Researcher: The target is a bacterial sulfotransferase family protein, with this sequence: MLVSHGHQFIYTKTLKTASTSVEAYFEPFCVEEGALNLSRIREESVSDAGIVGFRGPGKPEGCRWWNHMPAAQIREQLGEAIWTRYFKFCVIRNPYEKAVSAFYFARSQGAIQPDPHASDSAQFESWLVSHGPPIDRNKYLIEGQFCLNDVIRHESLAADLERICARLKLPWNADALPRLKTGSRPKTAIAQALYTEQSRRLVEAAYKFELDYFGYTFPSS

The starting design is a 67-residue minibinder: QDDDDDDDDEDYLFELIIKDYYKQQGKIVSDNDIDSIIEKNSSFLLAMASSGEFNFQEILEALKQKQ

Predicted starting complex, target first:
Amino acid sequence: MLVSHGHQFIYTKTLKTASTSVEAYFEPFCVEEGALNLSRIREESVSDAGIVGFRGPGKPEGCRWWNHMPAAQIREQLGEAIWTRYFKFCVIRNPYEKAVSAFYFARSQGAIQPDPHASDSAQFESWLVSHGPPIDRNKYLIEGQFCLNDVIRHESLAADLERICARLKLPWNADALPRLKTGSRPKTAIAQALYTEQSRRLVEAAYKFELDYFGYTFPSS
Amino acid sequence: QDDDDDDDDEDYLFELIIKDYYKQQGKIVSDNDIDSIIEKNSSFLLAMASSGEFNFQEILEALKQKQ
């Protein structure tokens, strides 16, 4: 998560949305000159320039600001005046694509054992039943209500970054956006090949808010 | 098109590990219980993630010993 005092913005960090690349883009505006640390795992930083939450797993003991800190807790710790005044945003992604990304990530990390007797589609459906997809709506909802001013869509990342930079009166520099990693997802693993009627219903039930509120539909082509 | 994912989402991965731990005991675990377990074990999980020696089964065994 990020807070910029100089530019009056708050960034909440979602899962499987390229949210770390967007964090890295805005992080220079949240630290004092020479204090930038883009390491994969790094300590929290608090200064007159802003707040940079701990980057890494979980909430370390004694940590005040951490990686995927929920919006409600950020509001509570900042106070209502700063929360209300600052421009708030996060990254969102098509829930059907987010679920597929999470499946292949989990399998690449050994959290799902490959089954040579089952298709990827069957394994994906089984995984949705047993574990469910990543749910991170507490990064953009407080008490069931959307609490941010805007969103960056994974599907239009550069255009939305440019728009938000214009809103914040920040320079837009396309070269400053870190290159996205090669994912663990095969190119042939398109949503149409992976989803069944049941796995689609499971994702639609899990992400009903995001589908309705953000207007996402099942990916075409 | 491409699954351009720049996040190593260790938090989601640890959620999966914890669910598997409880499933092996025939139990269901709530999201609040998962968050509490991650917080109580955050120094151990950070050490495992920082080492680059991420092993799902070893993390499961370590969580069993800390319970």

What does the site look like?

Modeller: It includes a basic region around target K16, R40 and R93, a loop carrying P57, G58 and K59, and a largely nonpolar surface around A102, F105 and P134. The binder presents an aspartate-rich N-terminal loop and three helices. Every structure here is a prediction, and every effect on binding is computed rather than measured.

Researcher: Each variant is compared with the incumbent, the best design so far. What happens with Y12->R and K19->R in binder helix 1?

Modeller: The pair is strongly disfavored by the calculation. In the starting design, Y12 rests against target A102, W127 and P134 and hydrogen-bonds to the G132 backbone, while K19 bonds to the H131 backbone. The variant has no reliable placement. A charge probably suits the tyrosine's nonpolar surroundings poorly, but either mutation could contribute.

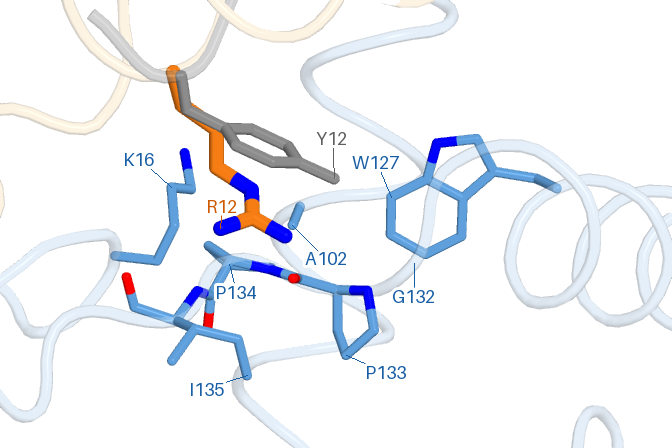
Y12->R overlaid on the earlier pose near target K16, A102, W127 and P134, with the old side chain gray, the new one orange and target residues blue. In every panel, a dashed line is a polar contact in that particular model; some don't hold up in repeat predictions, and the text doesn't count them.

Researcher: And K23->F, farther along helix 1?

Modeller: The calculation favors it, and it becomes the incumbent. The lysine only grazes target S130, whereas the phenylalanine settles against it, plausibly because a ring offers a broader packing surface. Contacts also rearrange in the binder's acidic loop, so the gain may not be entirely local.

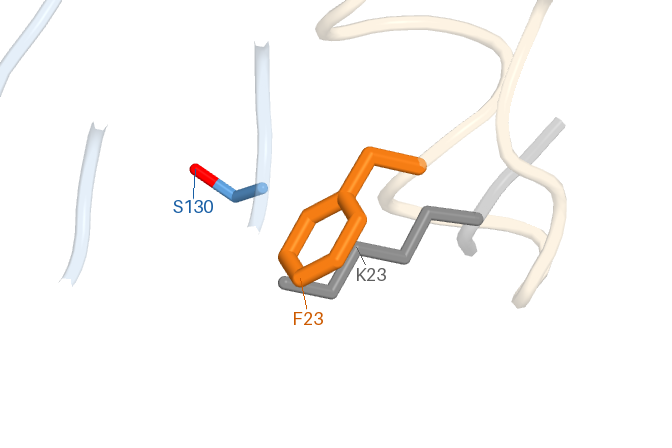
K23->F beside target S130.

Researcher: What about L16->M in the same helix?

Modeller: It is disfavored. Both side chains lie against target F105 and A106, so the contacts don't explain the difference. Methionine's greater flexibility may make it costlier to hold in place.

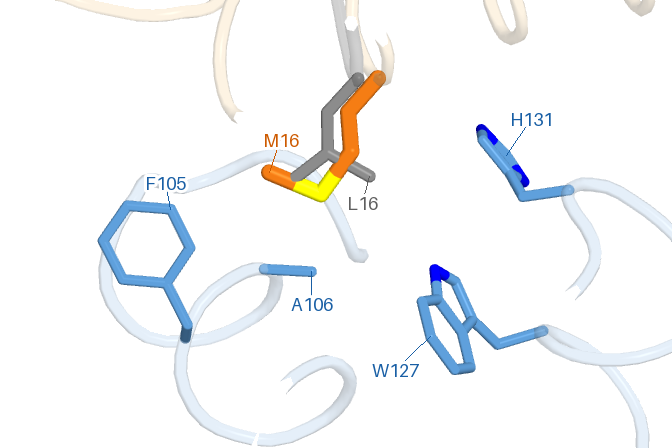
L16->M among target F105, A106, W127 and H131.

Researcher: How does Q1->A at the N-terminus fare with Y12->W?

Modeller: The calculation disfavors the combination. Binder Q1 only brushes target K187, and alanine makes no lasting contact. Tryptophan keeps most of the tyrosine's neighbors, giving up target K16 and adding A106 and W127, but binder L16 loses target F105 and binder D31 loses I135. The larger ring may disturb nearby packing, though its effect isn't isolated.

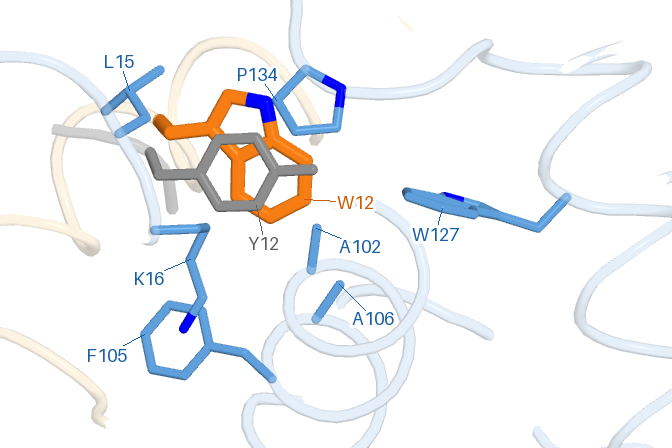
Y12->W amid target L15, K16, A102, F105, A106, W127 and P134.

Researcher: What of L45->I in helix 2 with F56->M in helix 3?

Modeller: Together they are neutral, so the incumbent stays. Isoleucine touches target P57 as leucine does. Position 56 moves from target G110 and A111 to P57, and the binder's placement shifts. The gained and lost contacts may roughly cancel.

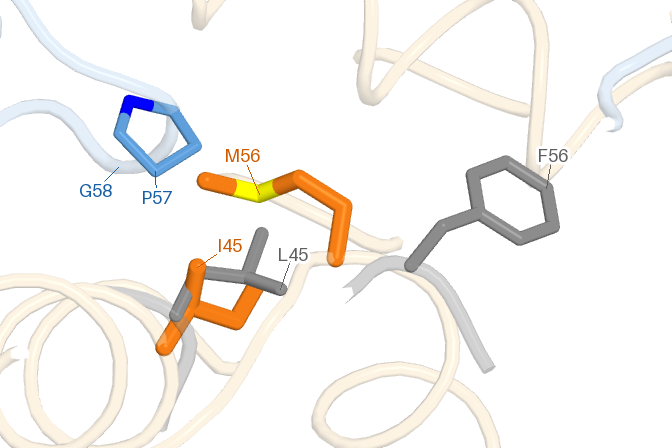
F56->M and L45->I near target P57 and G58, with the old binder overlaid on the new pose.

Researcher: And A49->T in helix 2?

Modeller: The calculation is indifferent to it. Alanine sits against target P57, while threonine hardly reaches it, and binder L45 loses that proline too. Binder D8 gains a hydrogen bond to target T20, which may compensate.

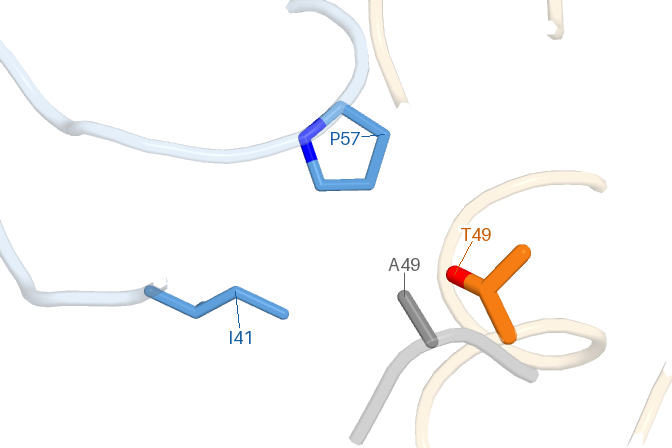
A49->T near target I41 and P57.

Researcher: What does D11->Q do in helix 1?

Modeller: It is neither favored nor disfavored. Aspartate hydrogen-bonds to target N67 and lies against H68. Glutamine keeps H68 and bonds to the G58 backbone instead, suggesting that a neutral polar group can replace the charge here.

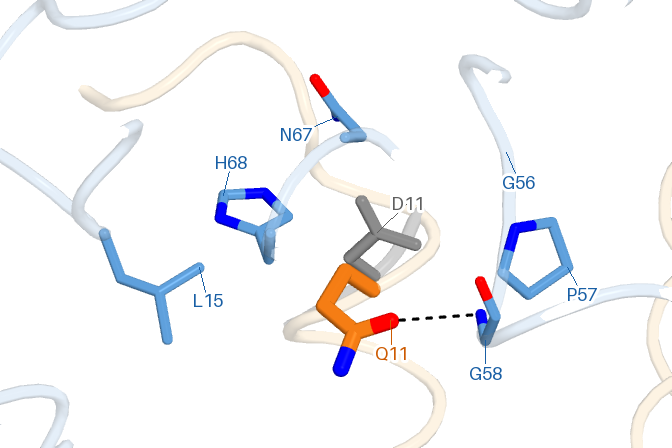
D11->Q near target P57, G58, N67 and H68.

Researcher: How about D20->L, also in helix 1?

Modeller: This mutation is disfavored by the calculation. Aspartate hydrogen-bonds to target H131. Leucine's side chain cannot, and it merely skims target A111. Binder K19 also loses its bond to the H131 backbone, so the likely cost is weaker polar anchoring at that histidine.

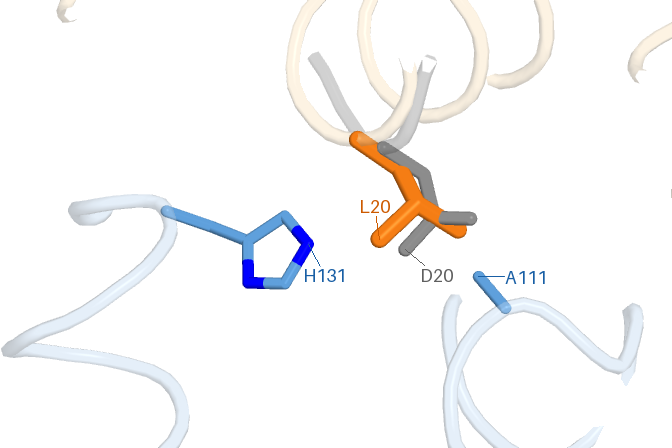
D20->L beside target A111 and H131.

Researcher: And the helix 1 pair D9->S and Y12->S?

Modeller: The calculation disfavors it heavily, and gives no dependable pose. In the incumbent, D9 makes only marginal contact with target F105, while Y12 nestles among L15, K16, A102, F105 and P134. Losing the ring is the likelier cause, although removing an acid near a basic region could also matter.

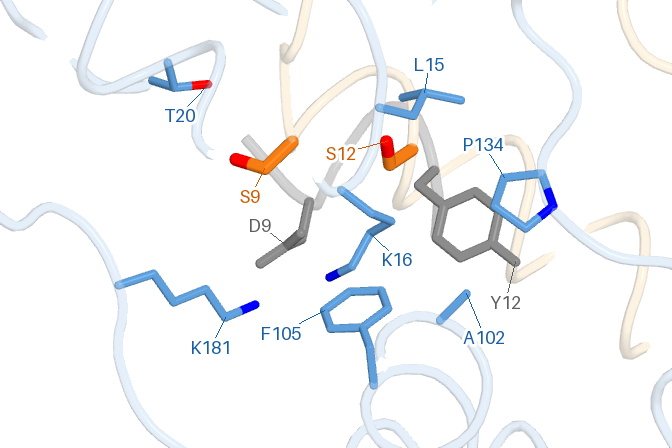
Y12->S and D9->S overlaid on the earlier pose near target L15, K16, A102, F105, P134 and K181.

Researcher: What does D20->E give?

Modeller: A variant the calculation favors, and a new incumbent with both F23 and E20. Glutamate keeps the hydrogen bond to target H131, and binder F23 now lies against that histidine too, although binder E39 loses its salt bridge to target K59. The extra methylene may let the bond form while leaving room for the ring.

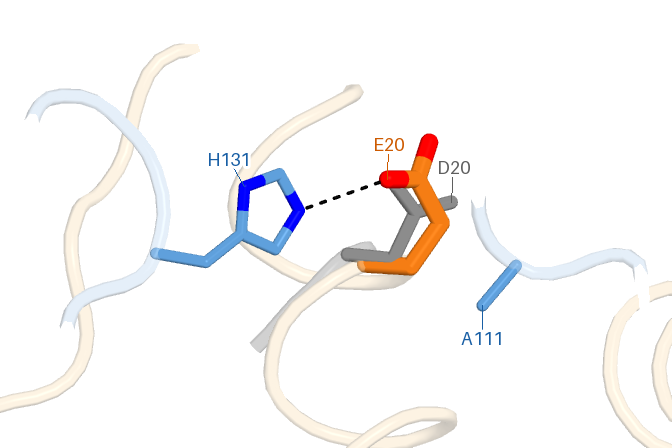
D20->E beside target A111 and H131.

Researcher: What about S42->P in helix 2?

Modeller: It comes out disfavored. Serine hydrogen-bonds to the backbone of target K59, whereas proline has no stable contact with the target. Binder L45 also loses target P57. Proline lacks both a hydroxyl and a backbone NH, so it may remove the bond and distort the helix at once.

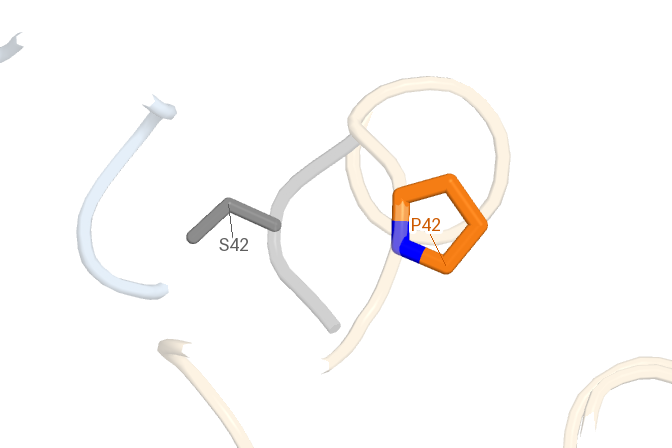
S42->P, with the old binder overlaid on the new pose and no target residue near enough to draw.

Researcher: And D5->M in the N-terminal loop, with F54->L in the loop before helix 3?

Modeller: The pair is favored, and both mutations join the incumbent. Position 5 keeps its backbone hydrogen bond to target H154, while L54 has less contact with target R40 than the phenylalanine does. Binder D6 gains a hydrogen bond to target S101, and D7 gains contact with A18 and a bond to the T20 backbone. The acidic loop may be seated better, but neither mutation can be credited alone.

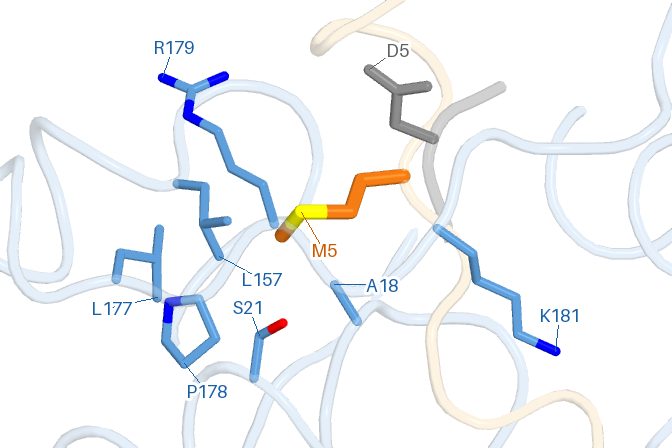
D5->M near target A18, S21, L157, L177, P178, R179 and K181.

Researcher: What happens with I28->K, in the loop after helix 1?

Modeller: The calculation has no real preference. Isoleucine is only just in reach of target V129 and S130, and lysine adds a hydrogen bond to the V129 backbone. Binder D9 loses its salt bridge to target K181, which may offset that.

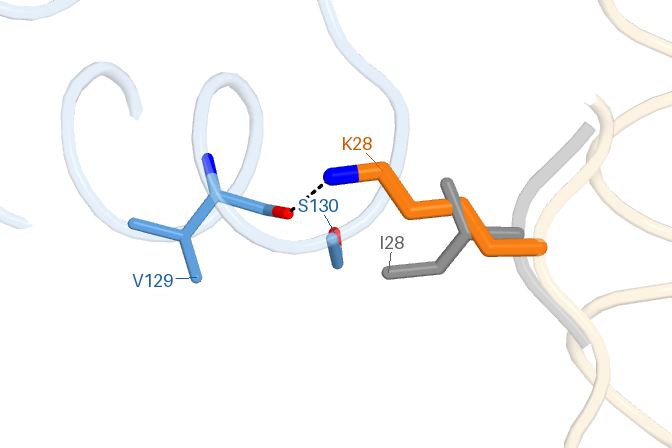
I28->K beside target V129 and S130.

Researcher: And E39->S in helix 2?

Modeller: It is about level with the incumbent. Both residues touch target K59, and serine adds a hydrogen bond to its backbone. Binder I38 and S42 pick up target P57, but binder D4 loses its backbone bond to G183 and D9 its salt bridge to K181. This looks like an even exchange.

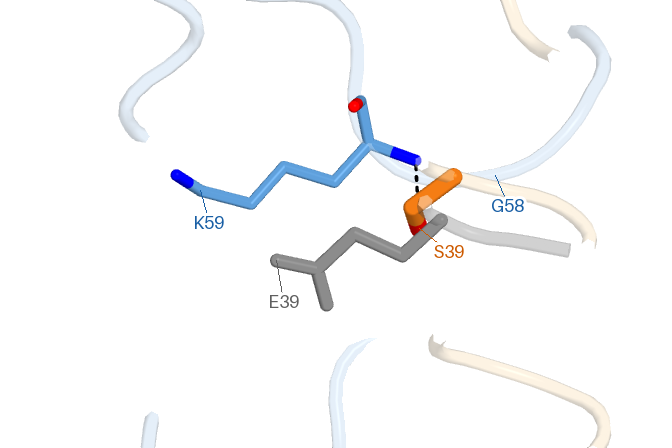
E39->S beside target G58 and K59.

Researcher: How does S42->P fare now that the incumbent carries M5 and L54?

Modeller: Here it is strongly disfavored. Serine lies against target G58 and K59 and bonds to the K59 backbone, and proline keeps none of this. Binder D4, D6 and D7 lose contacts as well, suggesting that the disturbance reaches the distant acidic loop.

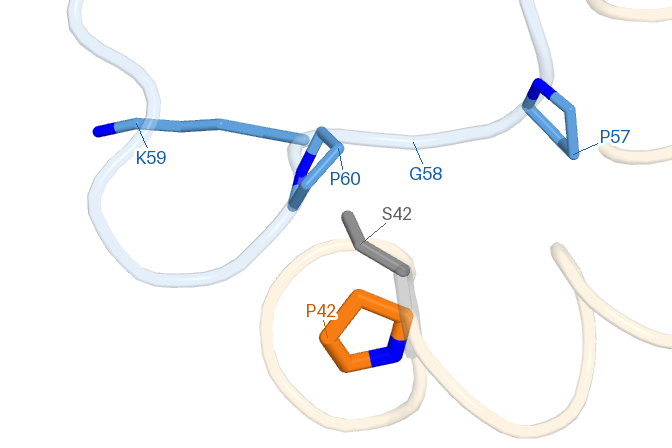
S42->P near target P57, G58, K59 and P60.

Researcher: What about D35->E in helix 2?

Modeller: The calculation treats the two about equally. Either acid hydrogen-bonds to target N138 and forms a salt bridge with K139. Unlike at binder position 20, the extra length brings no evident benefit.

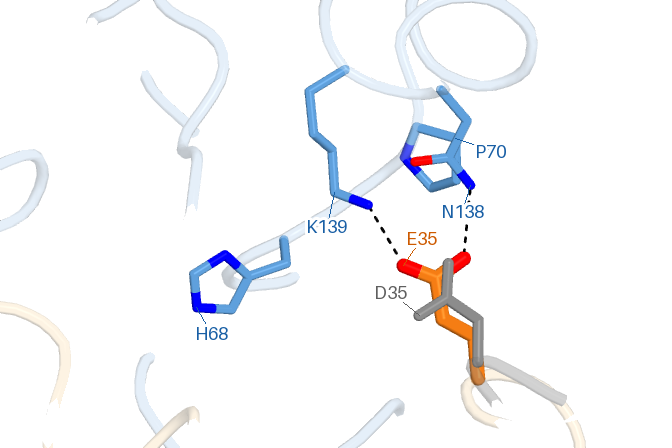
D35->E near target H68, P70, N138 and K139.

Researcher: And D31->S together with E39->S, both in helix 2?

Modeller: That variant is neutral too. Position 31 stays against target I135, and S39 again bonds to the K59 backbone, while binder D35 loses its bond to target N138. Neither mutated acid appears essential.

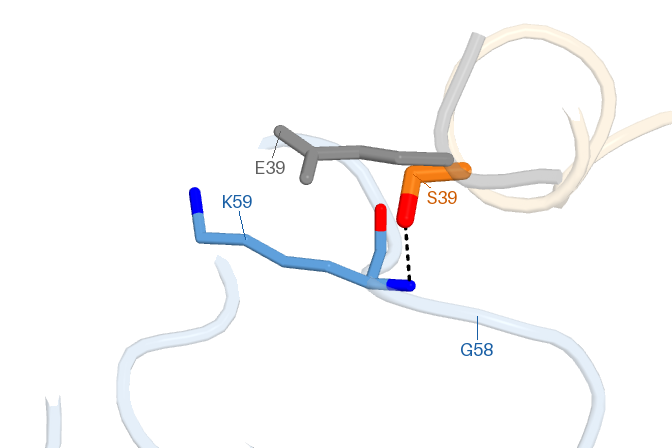
E39->S from the paired variant, beside target G58 and K59.

Researcher: What comes of E15->M in helix 1 with S42->P?

Modeller: The calculation disfavors it by a wide margin. Methionine rests on target L15, which glutamate only grazes, but proline again loses the hold on G58 and K59. The binder shifts, and its D6 loses the salt bridge to target R93. S42->P alone is strongly disfavored on this incumbent, so little can be concluded about methionine.

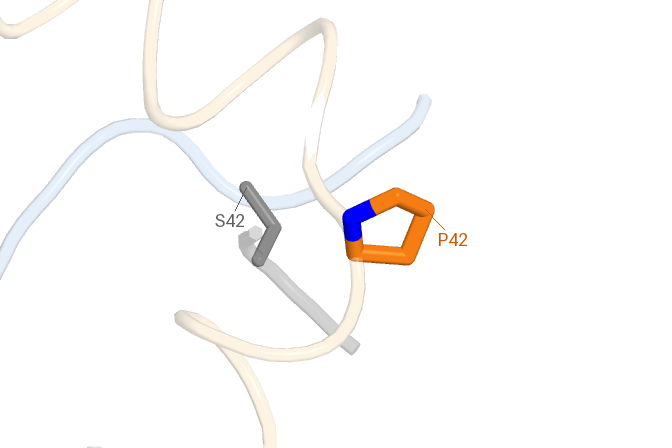
S42->P from the paired variant, with the old binder overlaid on the new pose and no target residue near enough to draw.

Researcher: Which design is best overall?

Modeller: The one carrying K23->F, D20->E, D5->M and F54->L: QDDDMDDDDEDYLFELIIKEYYFQQGKIVSDNDIDSIIEKNSSFLLAMASSGELNFQEILEALKQKQ

The calculation favors it strongly over the start, and its interface is predicted with confidence.

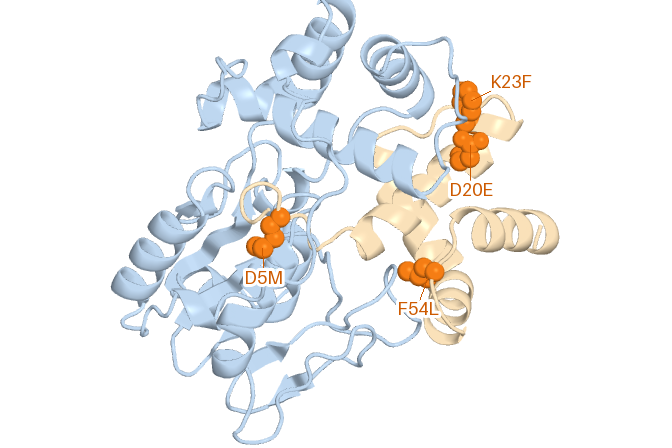
The final complex, with the target pale blue, the binder pale orange and side chains that differ from the start as orange spheres.

Researcher: So what does this target want from a binder?

Modeller: The predictions favor an acidic stretch facing its basic residues. Binder D4 and D6 pair with target R93, D6 and D9 with K16, and E10 with R40. Not every position there needs a charge, since Q11 is tolerated and M5 is favored in combination with L54.

Along helix 1, they favor tyrosine at 12 and leucine at 16 against the target surface around F105, then glutamate at 20 and phenylalanine at 23 around H131. In helix 2, they favor serine at 42 bonding to the target's K59 backbone, with nonpolar residues at 45 and 46 covering P57. Binder positions 28, 31, 35, 39 and 49 tolerate the substitutions tried.

They argue against proline at 42, leucine at 20 and methionine at 16. Replacing Y12 also looks risky, since arginine, tryptophan and serine all appear in disfavored variants, though always alongside another mutation.